The target is the DUF234 domain-containing protein from Phascolarctobacterium succinatutens.

Target sequence: MESGDAGEIYQYVVKPELERFTSYVFEDVCQQYLRKQNRKHDLPFYFTKIGRWWNKTDEIDIMAVDYRQTQILLGECKYKHRSVEVKDLKHFLGKKVAQDKSLYYYFFSKAGYTEQAVAYAAEKGIKAVCLDELV

Starting binder sequence: GLELSYEDGILTITFEDGSTLEIKADPDEESAVLAEHEGEPYLIEIERNNNGDPTAYVTSLEAIYELNLKTNEWTRTPATEGQRVLLLERVRAQ

The two are predicted to dock like this:
């Protein structure tokens, strides 16, 4: 701690470490939102496990499954100041996930969505969530 | 409020008391700095805006400042509750 007047304590963190850490904070906020919705039974199904998922080619920020593992909620979190575009939603939908399951898609955005992205999400059945809905 | 400028690779944030924070900002590289002034948190992020321009986003509990690093033009918008909560969660996670 520095003793200072106009020279208040300033923290400076190198991009790679802070960016990874900050992304996890937003993902945690999104996951807590889903846990709240789960307790209220406001999701397409009730999940019993939730976490991050990955394989050799793809990563999913949030995956929640019911106890039978027949229903899967997939969540993608975009922590950027630019608006989510249709291309981002297409990339999300293109990720390889287990077949023969009921899939439900959630997208979470810090900065919101373009008008075209909102329309595309509605067309494809993606639940598009904005930052102010998470609090 | 804050005043923002960008010159010769240096982002300068000037607080109301006249003190300054200078940050080296490579417009070709994304970065982030978490700072504190007089007990108030500030998150400084360098990334590209919707037009692809390198841009500095300075988030405080009261407002978000956006400075285009190519044009040196900036705007201020009031912070939403979601933006305040997210900023505070990052501070607590430190």
């Amino acid at each position: 701690m520095e003793s200072g007047d106009a020279g208040e304590i300033y923290q400076y963190v190198v991009k790679p470490e802070l960016e990874r850490f900050t992304s996890y904070v937003f993902e945690d906020v999104c996951q807590q939102y889903l846990r709240k919705q789960n307790r209220k039974h406001d999701l397409p199904f009730y999940f019993t496990k939730i976490g991050r998922w990955w394989n050799k080619t793809d990563e999913i920020d949030i995956m929640a499954v019911d106890y039978r593992q027949t229903q899967i909620l997939l969540g993608e979190c975009k922590y950027k100041h630019r608006s989510v575009e249709v291309k981002d939603l297409k990339h999300f939908l293109g990720k390889k996930v287990a077949q023969d399951k009921s899939l439900y898609y959630y997208f979470f955005s810090k900065a919101g969505y373009t008008e075209q992205a909102v329309a595309y999400a509605a067309e494809k059945g993606i639940k598009a969530v904005c930052l102010d809905e998470l609090v | 409020g804050l005043e923002l400028s960008y010159e010769d690779g240096i982002l300068t944030i000037t607080f109301e008391d006249g003190s300054t924070l200078e940050i080296k900002a490579d417009p070709d590289e994304e970065s982030a700095v978490l700072a504190e002034h007089e007990g108030e948190p500030y998150l400084i992020e360098i990334e590209r805006n919707n037009n692809g321009d390198p841009t500095a986003y300075v988030t405080s509990l009261e407002a978000i400042y956006e400075l285009n690093l190519k044009t040196n033009e900036w705007t201020r918008t009031p912070a939403t509750e979601g933006q305040r909560v997210l900023l505070l969660e990052r501070v607590r996670a430190q």

All structures and binding effects here are model predictions, and experiments might show something different.

## Trial 1: Positions 36, 38, 86 and 90

Combining p.Glu36Tyr, p.Glu38Gln, p.Leu86Ala and p.Arg90Thr gives a poorer predicted binder than the starting design. In the binder's helix, Leu86 lies against target Phe26, Tyr79, Lys110 and Leu131, whereas alanine only grazes Leu131. Binder residues 90 and 45 both lose hydrogen bonds to target Tyr79. Tyr36 gains a backbone hydrogen bond to target Gln11, and position 38 stays off the interface. Lost helix packing is a plausible cause, though not isolated.

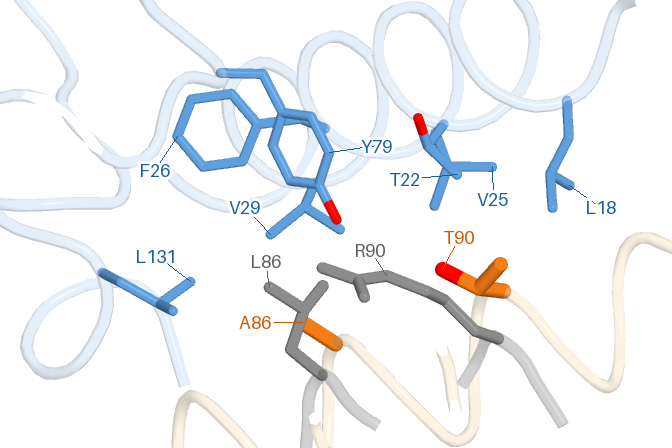
Substitutions p.Arg90Thr and p.Leu86Ala near target Thr22, Phe26, Tyr79 and Leu131, with old side chains gray, new ones orange and target residues blue. The close-ups each come from a single predicted structure, whose polar contacts are dashed; only those that persist from model to model count as bonds in the text.

## Trial 2: Position 36

With p.Glu36Trp, predicted affinity falls sharply. The original strand glutamate only brushes target Ile9 and Tyr10. Tryptophan rests against Tyr10, while binder Val33 trades target Tyr12 for Gln11. These small changes do not explain so large a loss, and the starting sequence remains the working design.

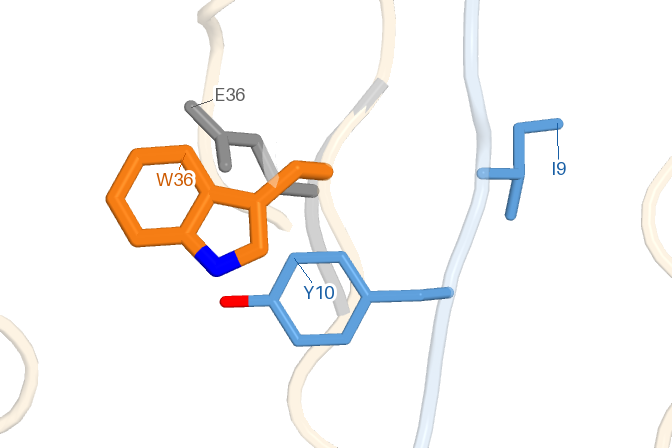
Substitution p.Glu36Trp beside target Ile9 and Tyr10.

## Trial 3: Positions 37, 85, 90 and 92

The variant carrying p.His37Phe, p.Val85Leu, p.Arg90Ala and p.Arg92Lys scores above the start and becomes the working design. Phe37 and Leu85 keep their predecessors' partners, target Tyr10 and Val135, with greater hydrophobic character. Ala90 gives up arginine's contact with target Thr22 and hydrogen bond to Tyr79, and only skims Phe21 and Val25. Position 92 has no lasting contact either way. The credit cannot be divided, but the Arg90 hydrogen bond appears dispensable.

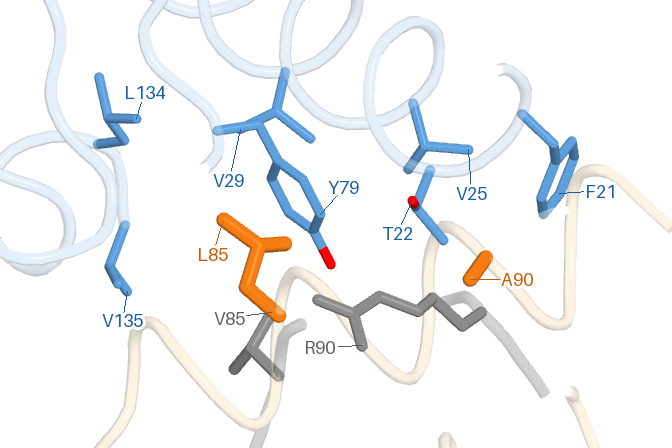
Substitutions p.Arg90Ala and p.Val85Leu with target Phe21, Thr22, Val25, Tyr79 and Val135.

## Trial 4: Position 83

Predicted affinity is essentially unchanged by p.Gln83Leu, which is not kept. The helix glutamine lies just within reach of target Leu131 and Asp132, and leucine settles more firmly against Leu131. Extra hydrophobic contact here seems to offer little.

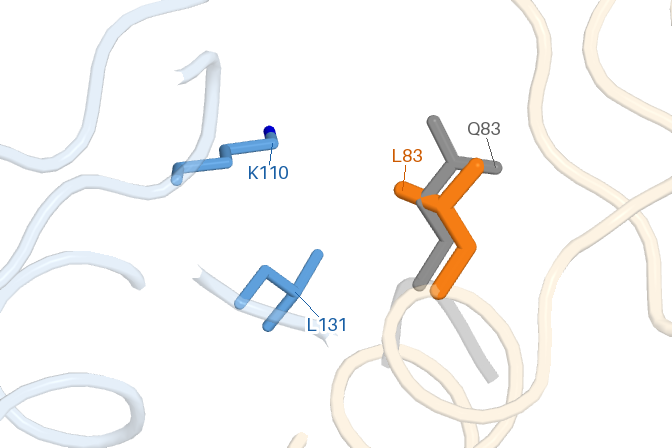
Substitution p.Gln83Leu near target Lys110 and Leu131.

## Trial 5: Position 45

The substitution p.Glu45Tyr makes a poorer predicted binder and is dropped. From a binder strand, Glu45 hydrogen-bonds to target Tyr79 and His81 and forms a salt bridge with Lys110. Tyrosine lies against Thr22, Tyr79 and His81 and hydrogen-bonds to the first two, but cannot supply the salt bridge. Negative charge probably matters more here than added surface.

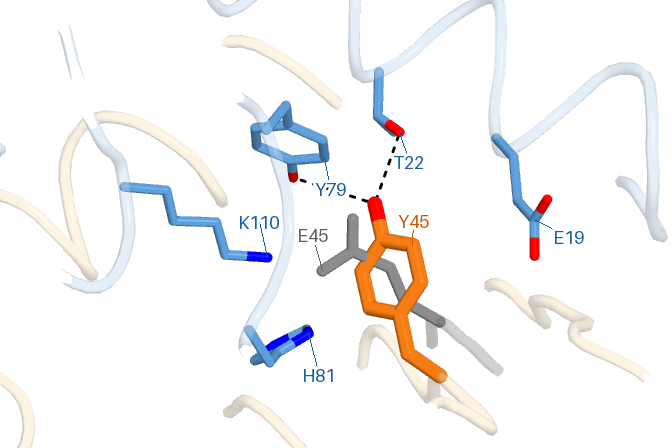
Substitution p.Glu45Tyr among target Thr22, Tyr79, His81 and Lys110.

## Trial 6: Positions 33 and 81

Predicted affinity rises with p.Val33Gln and p.Glu81Lys, and both enter the working design. Strand residue 33 lets go of target Val14, while neighbouring binder Leu34 gains contact with target Phe21. In the helix, Lys81 keeps glutamate's contact with target Val135 and also reaches Asp132. A positive side chain should suit that acidic neighbour, although no salt bridge appears and neither substitution is tested alone.

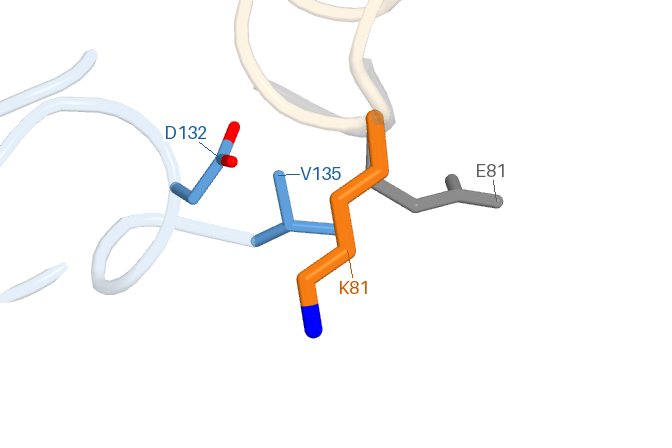
Substitution p.Glu81Lys beside target Asp132 and Val135.

## Trial 7: Positions 22, 30, 33 and 36

Together, p.Glu22Gln, p.Glu30Phe, p.Gln33Gly and p.Glu36Asp score below the working design and are discarded. Loop residue 30 exchanges a salt bridge with target Lys80 for contact with Glu19, and the binder shifts position. The other new residues make only glancing contacts between target Tyr10 and Leu18. The missing salt bridge may be responsible, or glycine may loosen its strand.

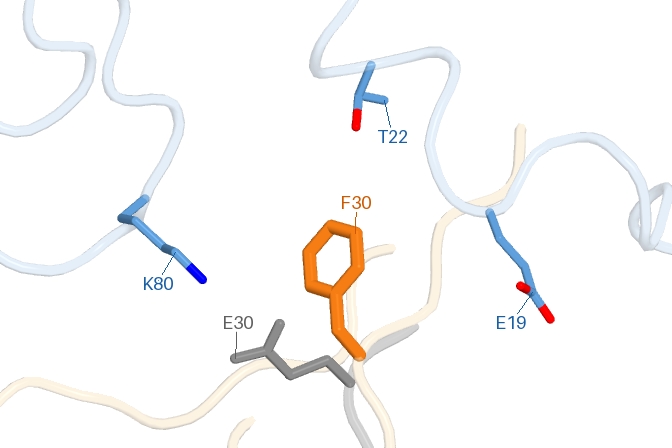
Substitution p.Glu30Phe with target Glu19, Thr22 and Lys80.

## Trial 8: Position 83

Introducing p.Gln83Glu yields a better predicted binder, which is carried forward. Like glutamine, glutamate hardly reaches target Leu131 and Asp132, so its own contacts do not explain the gain. Elsewhere, binder Ala32 now meets target Arg20 and Phe21, and binder Glu45 switches its salt bridge from target Lys110 to Arg20. The benefit may therefore be indirect.

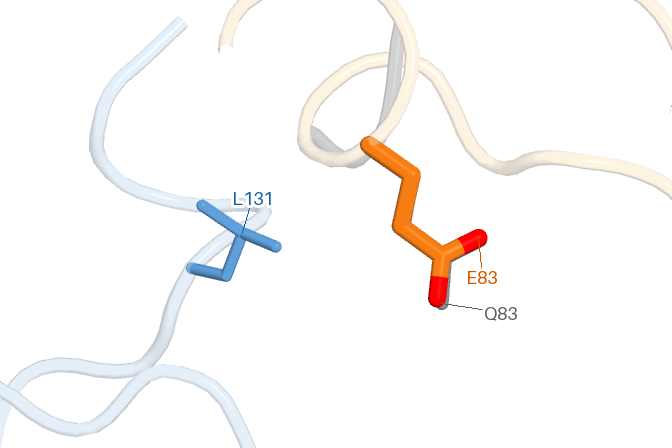
Substitution p.Gln83Glu near target Leu131.

## Trial 9: Positions 45, 57, 86 and 93

The set p.Glu45Asp, p.Tyr57Phe, p.Leu86Ala and p.Ala93Leu scores far below the working design and is rejected. The variant cannot be placed reliably on the target, so only the old contacts offer clues. Shorter aspartate may not reach Glu45's partners, target Arg20, Tyr79 and His81, and alanine cannot fill Leu86's space. Effects at position 57, beside target His81, and position 93, near Val25, cannot be separated from these.

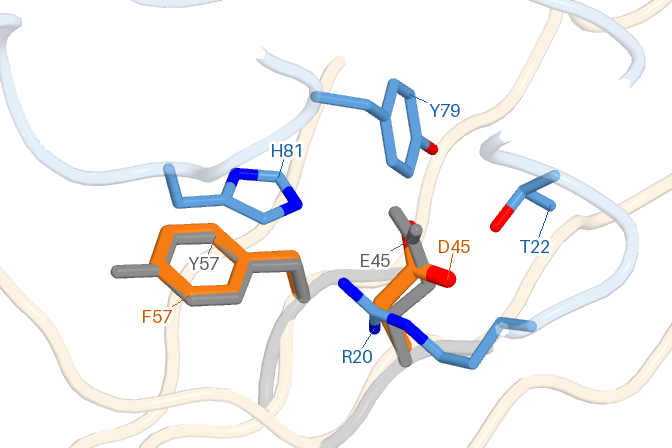
Substitutions p.Glu45Asp and p.Tyr57Phe, overlaid on the earlier design's pose, with target Arg20, Thr22, Tyr79 and His81.

## Trial 10: Position 86

On its own, p.Leu86Val lowers predicted affinity, so leucine stays. Leucine spans target Phe26, Val29, Lys110 and Leu131, whereas valine contacts only Tyr79. Valine is also hydrophobic, but it is shorter and less suited to a helix. This supports the suspicion that alanine here contributes to the losses in trials 1 and 9.

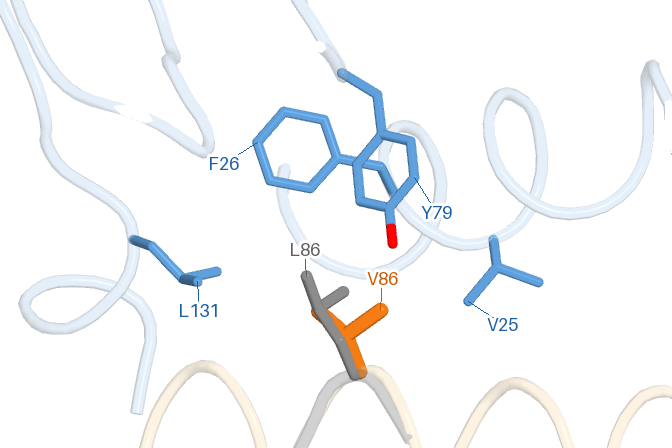
Substitution p.Leu86Val with target Phe26, Tyr79 and Leu131, the old binder overlaid on the new pose.

## Trial 11: Positions 45 and 86

Pairing p.Glu45Tyr with p.Leu86Trp produces a much poorer predicted binder, which is set aside. No dependable binding arrangement emerges. Tyrosine again removes the charge at position 45, and tryptophan may be too bulky for leucine's place between target Phe26 and Leu131, though it is not tested separately.

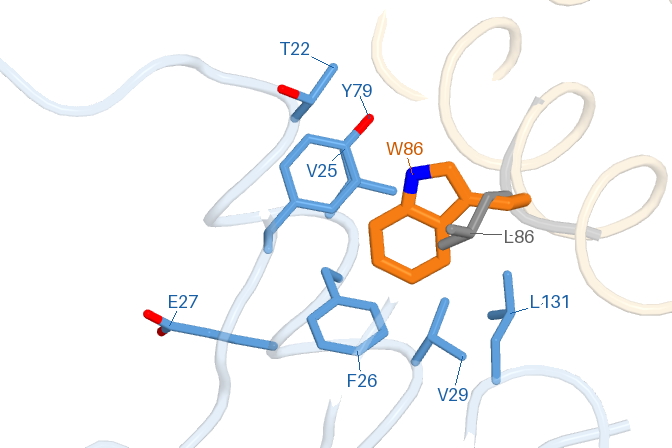
Substitution p.Leu86Trp, overlaid on the earlier design's pose, among target Phe26, Val29, Tyr79 and Leu131.

## Trial 12: Positions 50 and 89

Predicted affinity falls steeply with p.Asn50Leu and p.Glu89Phe, and neither is retained. In a binder loop, Leu50 touches target Arg82 and Glu85 but cannot reproduce asparagine's hydrogen bond to the Ser83 backbone. In the helix, Phe89 removes a like charge near target Asp28 and lies against Val25 and Val29. The binder shifts, however, pulling its Ala32 and Leu34 away from target Phe21. Either the lost hydrogen bond or the added bulk could be the cause.

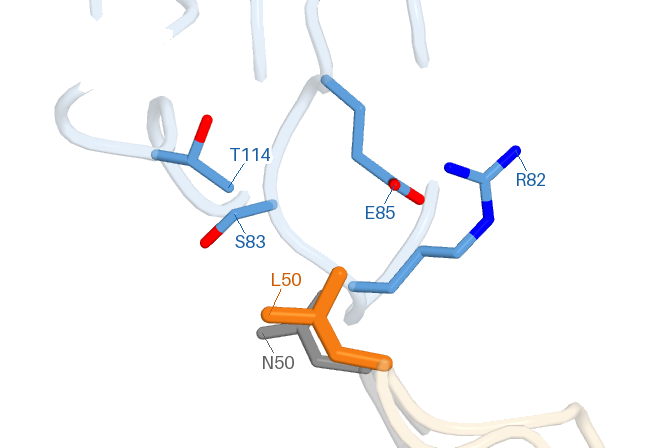
Substitution p.Asn50Leu with target Arg82, Ser83 and Glu85, the old binder overlaid on the new pose.

## Trial 13: Position 50

With p.Asn50Gln, the variant scores above the working design and replaces it. Glutamine preserves the contact with target Arg82 and the hydrogen bond to the Ser83 backbone, and adds a hydrogen bond to Glu85. Binder Glu30 also gains a salt bridge with target Arg20. A longer reach with the same amide chemistry seems to suit this polar target loop.

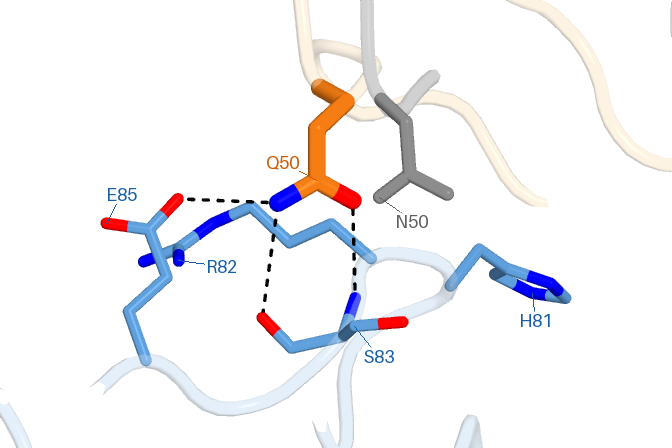
Substitution p.Asn50Gln beside target Arg82, Ser83 and Glu85.

## Trial 14: Position 90

A poorer predicted binder results from p.Ala90Leu, so alanine remains. Leucine extends alanine's contact with target Phe21 to Thr22 and Val25, but the binder moves. Binder Ala32 loses target Phe21, Leu43 loses Thr22, and Glu45 loses its salt bridge with Arg20. The branched side chain probably gains local contact at the expense of the overall fit.

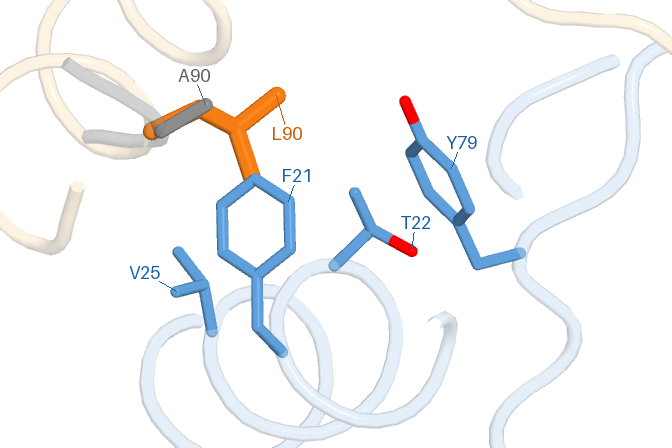
Substitution p.Ala90Leu with target Phe21, Thr22 and Val25, the old binder overlaid on the new pose.

## Trial 15: Position 89

Predicted affinity falls with p.Glu89Gln, which is not adopted. Glutamine removes the like charge near target Asp28, but only grazes Val25 and Val29, where glutamate sits firmly against Val29. Binder Leu86 also loses Val29. The weakened packing may outweigh any relief from repulsion.

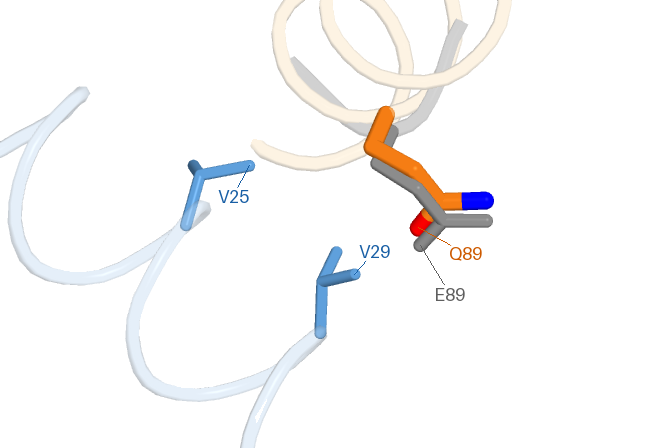
Substitution p.Glu89Gln near target Val25 and Val29.

## Trial 16: Position 31

The p.Ser31Ala variant scores below the working design, and serine is kept. Both side chains at this strand position only brush target Arg20, so the contacts leave the loss unexplained.

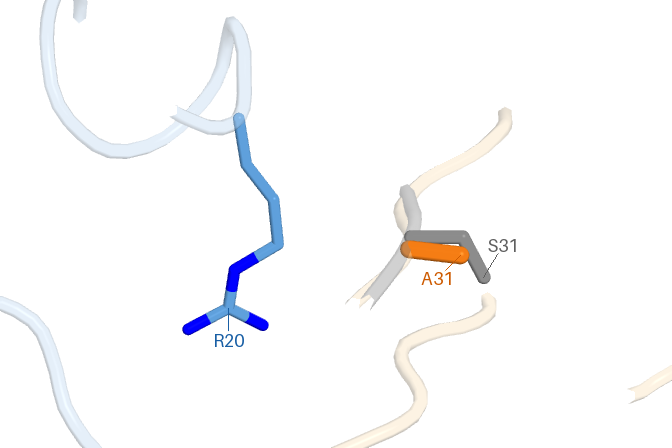
Substitution p.Ser31Ala near target Arg20.

## The final design

The best design is that of trial 13, a far better predicted binder than the start, with a confidently modelled interface. It carries p.Val33Gln, p.His37Phe, p.Asn50Gln, p.Glu81Lys, p.Gln83Glu, p.Val85Leu, p.Arg90Ala and p.Arg92Lys.

Final binder sequence: GLELSYEDGILTITFEDGSTLEIKADPDEESAQLAEFEGEPYLIEIERNQNGDPTAYVTSLEAIYELNLKTNEWTRTPATKGERLLLLEAVKAQ

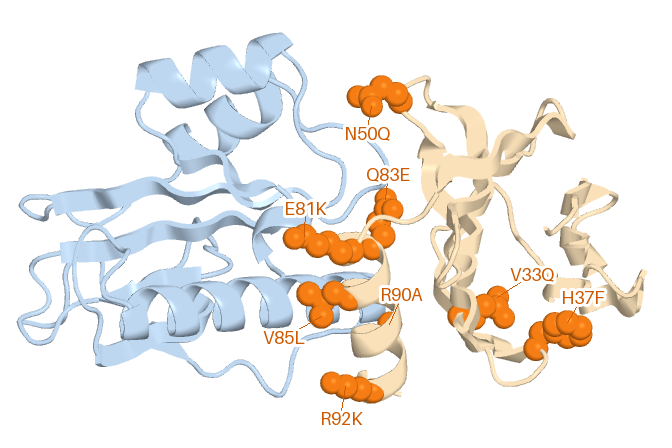
The final complex, with the target pale blue, the binder pale orange and side chains that differ from the start as orange spheres.

On the binder's strands and loops, the predictions favor polar side chains of the right charge and reach. Glu30, Glu45 and Glu47 gather around target Arg20, with Glu30 also pairing with Lys80 and Glu45 hydrogen-bonding to Thr22, Tyr79 and His81. Position 50 prefers glutamine, whose amide reaches target Ser83 and Glu85.

In the helix, the predictions favor a close fit: leucine at 86 against target Phe26, Val29, Lys110 and Leu131, and alanine at 90, which joins binder Ala32 and Leu34 around target Phe21. Binder Lys81 and Leu85 cover target Val135, while Thr80 and the Gly82 backbone hydrogen-bond to target Asp132. Glutamate is preferred at 83 and 89 and serine at 31, for less clear reasons.

The predictions argue against shortening Leu86, replacing Glu45's charge with an aromatic ring, or placing leucine at 90 or tryptophan at 36. Added hydrophobic contact is not enough to raise predicted affinity, particularly where it displaces a salt bridge or hydrogen bond.